Designing a minibinder against Metaxin-2

The target is Metaxin-2 from Aphidomorpha, or possibly one domain of it: MADFKTSSSILTKECLRTQICGESEWPKNTVLYQPYETEQILLPDNSKCLSVKTFLKMAGLEFIVEARENAEYMSPHRGKVPFIKAGQFLVADFEPIVNFAQSKGYSLSTHLDEAQKWDLRVYMALVNNVLLNAEIYVTWNHELTYKELTKPRYSSVYPFPLNHWATYYKRREMLSHLDVLGWKKKTLDEVFKEVERICESLSNFLADKKYFFGEKPTDLDALVFGHLFSIITTPLLNNRFAATIRAYDNLVQLCVRIETEFYQSRIL

The site is a helical surface spanning target residues E114 to V130 and E194 to S201, where hydrophobic side chains lie among charged ones.

We start from this 82-residue minibinder: GREDVIDAAERLIDVYRRGDASEAEIPQAFRDLAIAVLMAGGDENLLRRLRETHRRLGPDGREDPDVIIARNEDFLEDVERR

A model of the two together, with the target as the first chain:
Amino acid sequence: MADFKTSSSILTKECLRTQICGESEWPKNTVLYQPYETEQILLPDNSKCLSVKTFLKMAGLEFIVEARENAEYMSPHRGKVPFIKAGQFLVADFEPIVNFAQSKGYSLSTHLDEAQKWDLRVYMALVNNVLLNAEIYVTWNHELTYKELTKPRYSSVYPFPLNHWATYYKRREMLSHLDVLGWKKKTLDEVFKEVERICESLSNFLADKKYFFGEKPTDLDALVFGHLFSIITTPLLNNRFAATIRAYDNLVQLCVRIETEFYQSRIL
Amino acid sequence: GREDVIDAAERLIDVYRRGDASEAEIPQAFRDLAIAVLMAGGDENLLRRLRETHRRLGPDGREDPDVIIARNEDFLEDVERR
Repeated sequence: MADFKTSSSILTKECLRTQICGESEWPKNTVLYQPYETEQILLPDNSKCLSVKTFLKMAGLEFIVEARENAEYMSPHRGKVPFIKAGQFLVADFEPIVNFAQSKGYSLSTHLDEAQKWDLRVYMALVNNVLLNAEIYVTWNHELTYKELTKPRYSSVYPFPLNHWATYYKRREMLSHLDVLGWKKKTLDEVFKEVERICESLSNFLADKKYFFGEKPTDLDALVFGHLFSIITTPLLNNRFAATIRAYDNLVQLCVRIETEFYQSRIL
Repeated sequence: GREDVIDAAERLIDVYRRGDASEAEIPQAFRDLAIAVLMAGGDENLLRRLRETHRRLGPDGREDPDVIIARNEDFLEDVERR
């Protein structure tokens, strides 16, 4: 009697756990929409796309990538890439996608205490408000980079004459963003000094830990990887952006660990 | 630098003194100050004080505005002495 009820209770718990997870599970046909990586995407957008892909991989969430030249116009939030289609939901940008996953029961931050959650938000804001601005500056404000890389890549997917107008208005929007934040007046040297300060702050926080908060990755690890790995791997006219990051060995090793763990398999 | 920390601390105090700050302005002002401290070298005592002040807000932000203002004024004086 007791042995049968104990065995039945164990099986019932397994069924209930499976049923609840299945009913609140991540939509199976989730698609991540982004610009084309080879010929279109620019550094700030690639950083955001890679951050979201890394978050989804770290959370164990299934998705496929679909490149669309008009992704930023398809987005539910004007100009924001990437966005996901998860069942009937369209969700754009890193934090809304993280919040959507949390609403489905998938979070990388539930093990953090309140002080750690505050640190998480602060360091994520550091990346989103400062490092991203440096990426936008180098991509859209630096004249030689704009002329030789940004304009050709951004305009390549639009037909004449839309390619001229789309590129012009996009640049105006990006420069207006920088101007409101006081970045437009910065010299390139001042921008890379800001990048050094960001990297030093992140490096000090990481210290010799595996991930920013210990043995498990969080939203911050996905966000930082997306930005740093994109900067390191994006061919720019000079290598100063990537070289600045490479000076911080533990940040480089973090990128290597995440790439290895979530994007490659070991071969024995 | 130090100037950016002073400016962000003053803005945080001003947000509280207005008394009509939007729901989003207060958390944004704390984050801006924290970012300024990190960009100025990440002084651990200043970060600890910011964490403590933010923790006193609680989930609903219930701490007396006058207490928060006083803590931020003490914070600002410490920054200016450095």

Each variant makes one substitution in the working design, the best binder so far. All structures and binding outcomes here are predictions from modeled complexes, not measurements.

Q: True or false: I to E at position 35 would boost affinity.

A: False; predicted affinity goes down. In the binder's second helix, I35 rests against target A125 and L126. With E, the binder cannot be placed reliably, probably because a charge suits that hydrophobic patch poorly.

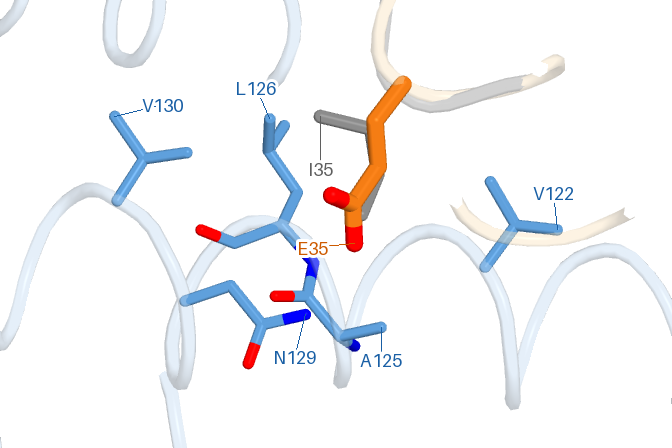
I to E at position 35, overlaid on the earlier pose, with the old side chain gray, the new orange, and target residues including A125 and L126 blue. Here and below, any dashes link polar atoms that lie close in one sampled model; the description keeps to bonds found in a majority of the models.

Q: What happens to binding with L to A at position 38?

A: It is predicted to weaken. L38, also in helix 2, leans on target Y123. A is presumably too short to fill that space, and the binding arrangement becomes uncertain.

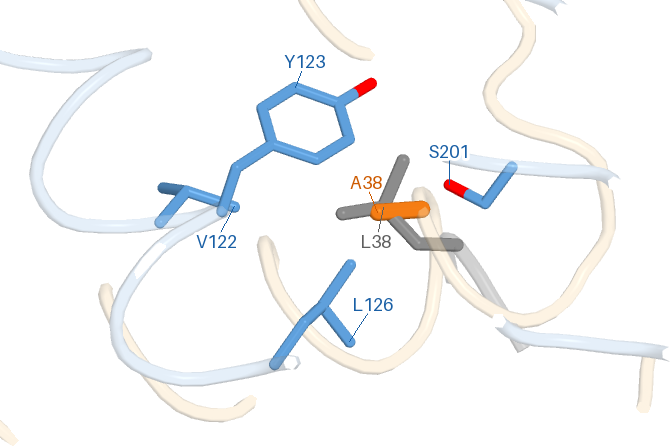
L to A at position 38, with target V122, Y123, L126 and S201.

Q: Would R to E at position 51 be a gain or a loss?

A: A predicted loss. From helix 3, R51 lies against target W118 and forms a salt bridge with target D119. Reversing the charge likely turns attraction into repulsion, and no dependable pose emerges.

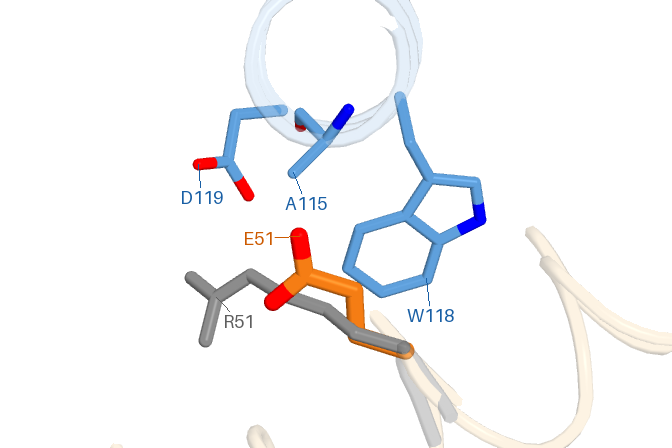
R to E at position 51, overlaid on the earlier pose, with target W118 and D119.

Q: M to Q at position 39 would impair recognition of the target. True?

A: True, according to the prediction. M39 in helix 2 nestles among target L126, E194, R197 and I198. Q leaves the binder's placement unresolved; it is similar in size, so its polarity may be the problem.

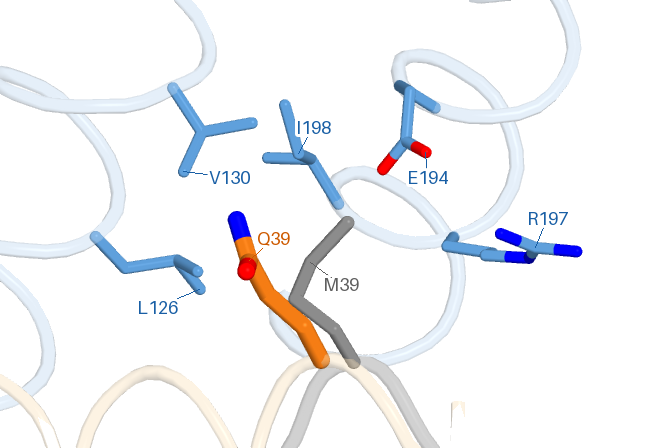
M to Q at position 39, overlaid on the earlier pose, with target L126, E194, R197 and I198.

Q: Is the binder worse after P to E at position 27?

A: No, it is predicted to bind better, and this becomes the working design. P27 has no lasting target contact, while E grazes target W118. So light a touch explains little; removing proline may also steady helix 2.

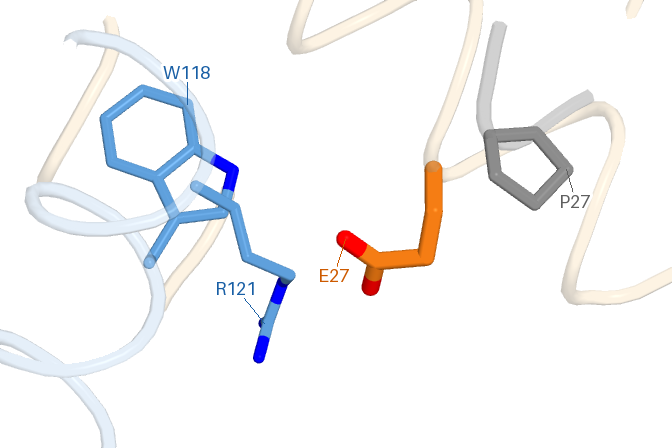
P to E at position 27, with target W118 and R121.

Q: Is the variant with R to I at position 31 worse at binding than the working design?

A: No, its computed binding is far better, and we keep it. R31 in helix 2 presses against target R121, putting two positive charges together. I31 only brushes target W118, R121, V122 and A125, but binder E27 gains a hydrogen bond to W118 and a salt bridge with R121. Relieving the repulsion plausibly frees R121 to pair with E27.

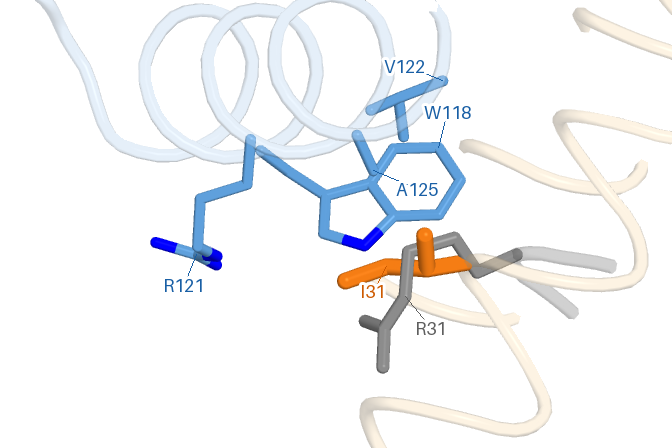
R to I at position 31, with target W118, R121, V122 and A125.

Q: True or false: H to F at position 54 would raise affinity.

A: False; predicted affinity falls sharply. H54 in helix 3 both touches and hydrogen-bonds to target W118. F keeps the contact but cannot make the bond, and binder E27 loses its own bond to W118. A ring alone seems insufficient here.

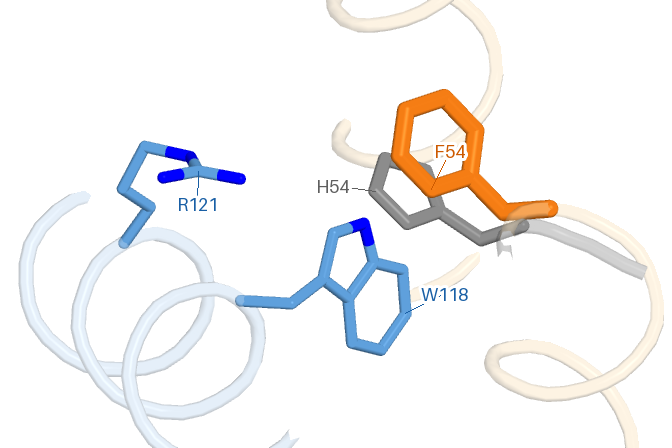
H to F at position 54, with target W118 and R121.

Q: What happens if we go with I to T at position 35?

A: Predicted binding is roughly unchanged, so I35 stays. T preserves the contacts with target A125 and L126 and adds V122, while binder L38 also reaches L126. Its compact, branched shape apparently stands in for that of I.

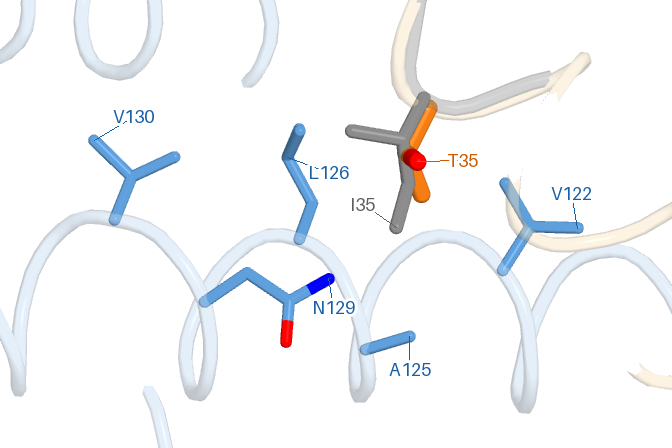
I to T at position 35, with target V122, A125 and L126.

Q: Would D to E at position 66 be a gain or a loss?

A: Neither, as modeled, and D66 stays. This helix 4 position makes no sustained target contact with either acidic side chain.

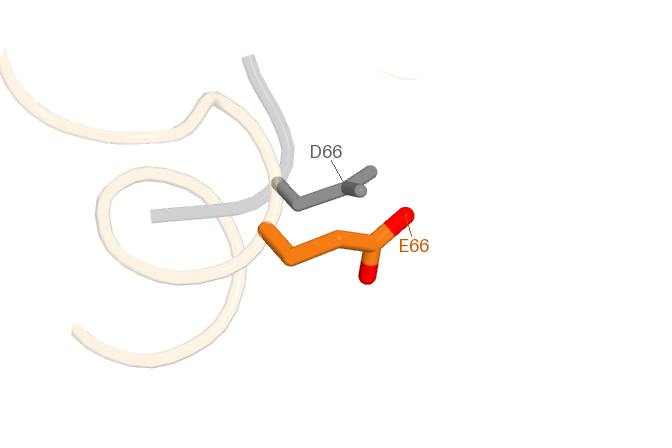
D to E at position 66, with no target residue near enough to draw.

Q: L to Y at position 38 would impair recognition. True?

A: True; predicted recognition suffers badly. In the working design, L38 fits against target Y123 and S201, whereas Y yields no trustworthy pose. Since A also fares poorly, this space seems to suit a medium-sized hydrophobic side chain.

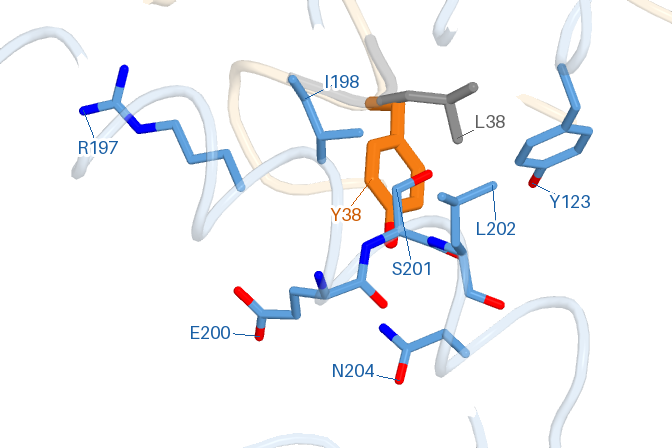
L to Y at position 38, overlaid on the earlier pose, with target Y123, R197, I198 and S201.

Q: Is the binder worse after I to Q at position 35?

A: Yes, it is expected to bind worse. Like I, Q meets target A125 and L126. It even adds a hydrogen bond to target N129, and binder L38 picks up L126, so the contacts alone do not explain the loss. Taken with E and T, it suggests that longer polar side chains are costly here.

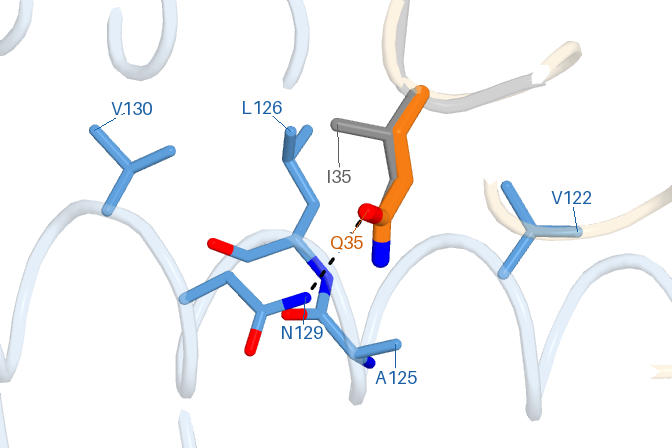
I to Q at position 35, with target A125, L126 and N129.

Q: Is the variant with R to Y at position 51 worse than the working design?

A: Yes, far worse in predicted binding. Y touches target A115 and W118 but gives up the salt bridge with D119. Although binder L47 gains contact with target Y123, W118 loses its contact with binder L50 and its hydrogen bonds to binder E27 and H54. The new packing apparently cannot repay those losses.

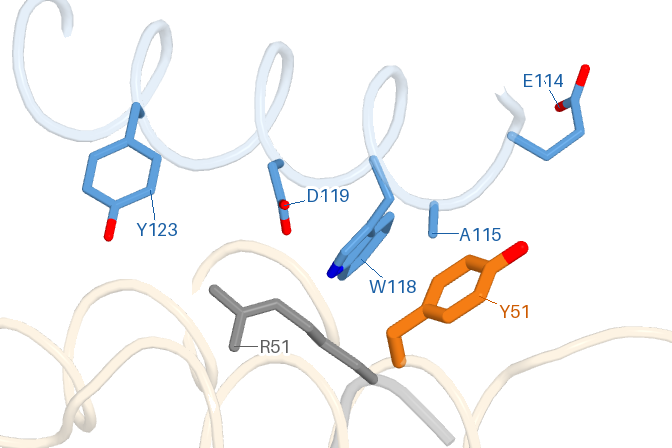
R to Y at position 51, with target A115, W118, D119 and Y123.

Q: True or false: A to L at position 24 would boost affinity.

A: False; computed affinity stays level, and we retain A24. Neither side chain consistently reaches the target from this part of helix 2.

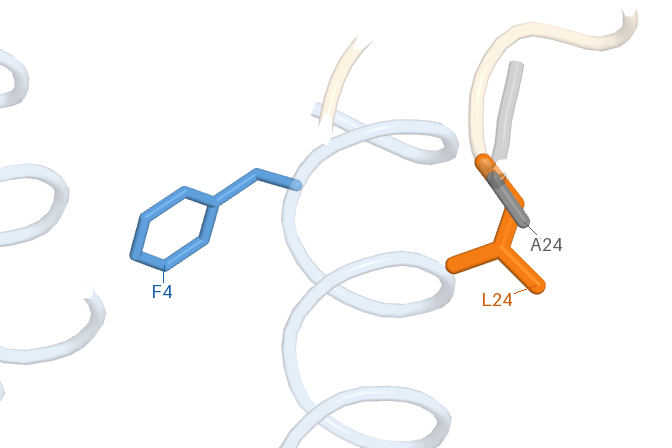
A to L at position 24, with target F4.

Q: What happens to binding with R to L at position 18?

A: Very little is predicted to change, so R18 remains. Charged or hydrophobic, this helix 1 residue has no persistent target contact.

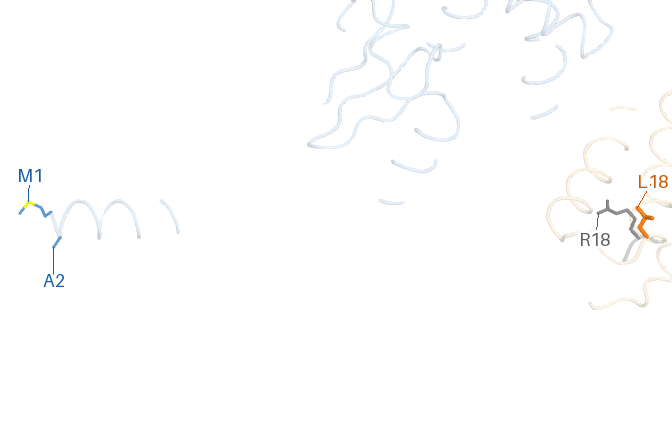
R to L at position 18, with target M1 and A2.

Q: Would Y to M at position 16 be a gain or a loss?

A: A predicted gain, and M16 joins the working design. Neither residue holds a target contact from helix 1, so the interface offers no explanation. Better packing within the binder is one possibility.

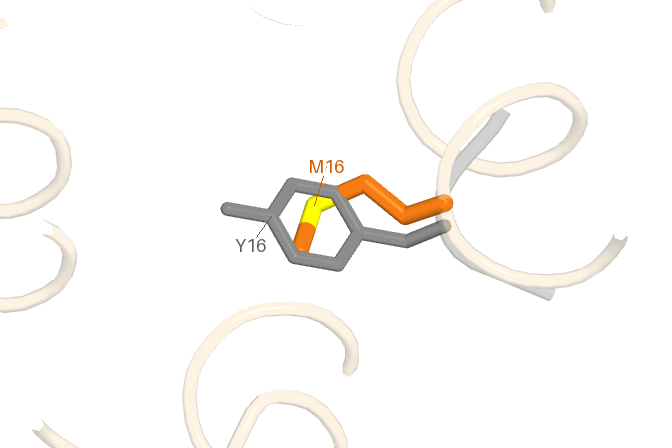
Y to M at position 16, with no target residue near enough to draw.

Q: R to M at position 51 would impair recognition. True?

A: True, and the predicted loss is large. M lies against target D119, V122 and Y123, without R's salt bridge or W118 contact. The binder shifts: its F30 now meets target W118 and V122, its E27 touches W118 without the hydrogen bond, and its I31 and A34 lose V122 and W118, respectively. All three replacements for R51 remove the positive charge facing D119, which suggests that this pairing anchors the binder.

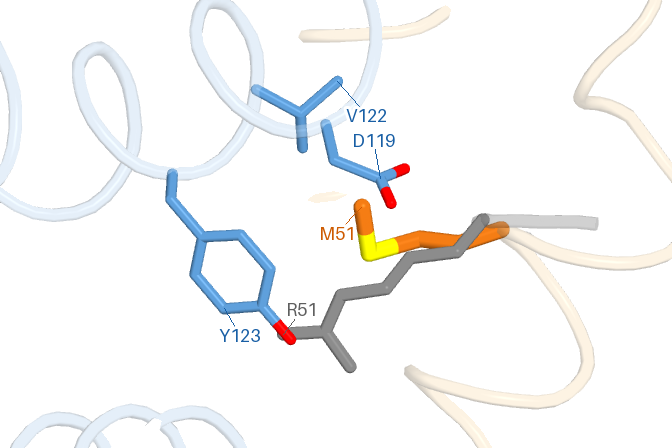
R to M at position 51, with the old binder overlaid on the new pose beside target D119, V122 and Y123.

The best design overall combines P to E at position 27, R to I at position 31 and Y to M at position 16. It is predicted to bind far better than the start, and its interface is modeled with confidence.

Its sequence is: GREDVIDAAERLIDVMRRGDASEAEIEQAFIDLAIAVLMAGGDENLLRRLRETHRRLGPDGREDPDVIIARNEDFLEDVERR

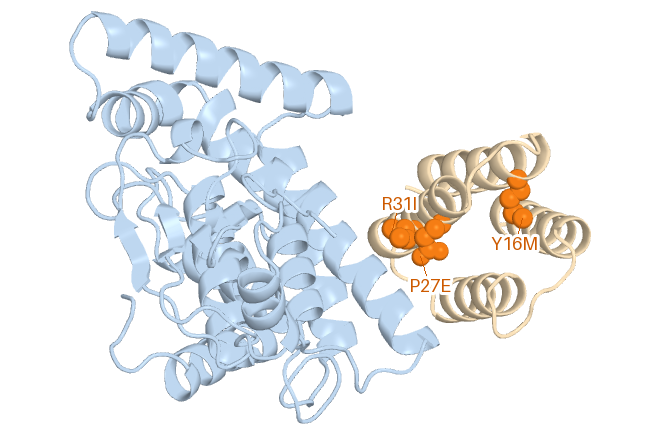
The final complex, with the target pale blue, the binder pale orange, and side chains that differ from the start as orange spheres.

What does this target want from a binder? The predictions favor a hydrophobic face on helix 2. Binder A34 sits against target W118 and V122, and position 35 takes a compact, branched I or T against target A125 and L126. Binder L38 fits beside target Y123, with backbone hydrogen bonds to target R197 and S201, while binder M39 reaches toward target L126 and I198.

Around that face, the predictions favor matched polar partners: binder E27 for target W118 and R121, with an uncharged I31 alongside it; binder R51 for target D119; and binder H54, a ring that can hydrogen-bond, for target W118. Away from the contacts, M is preferred to Y at binder position 16.

They disfavor like charges facing target R121 or D119, longer polar side chains at binder position 35, Q at 39, a much smaller or bulkier residue at 38, and trading the polar bonds at 51 and 54 for packing alone.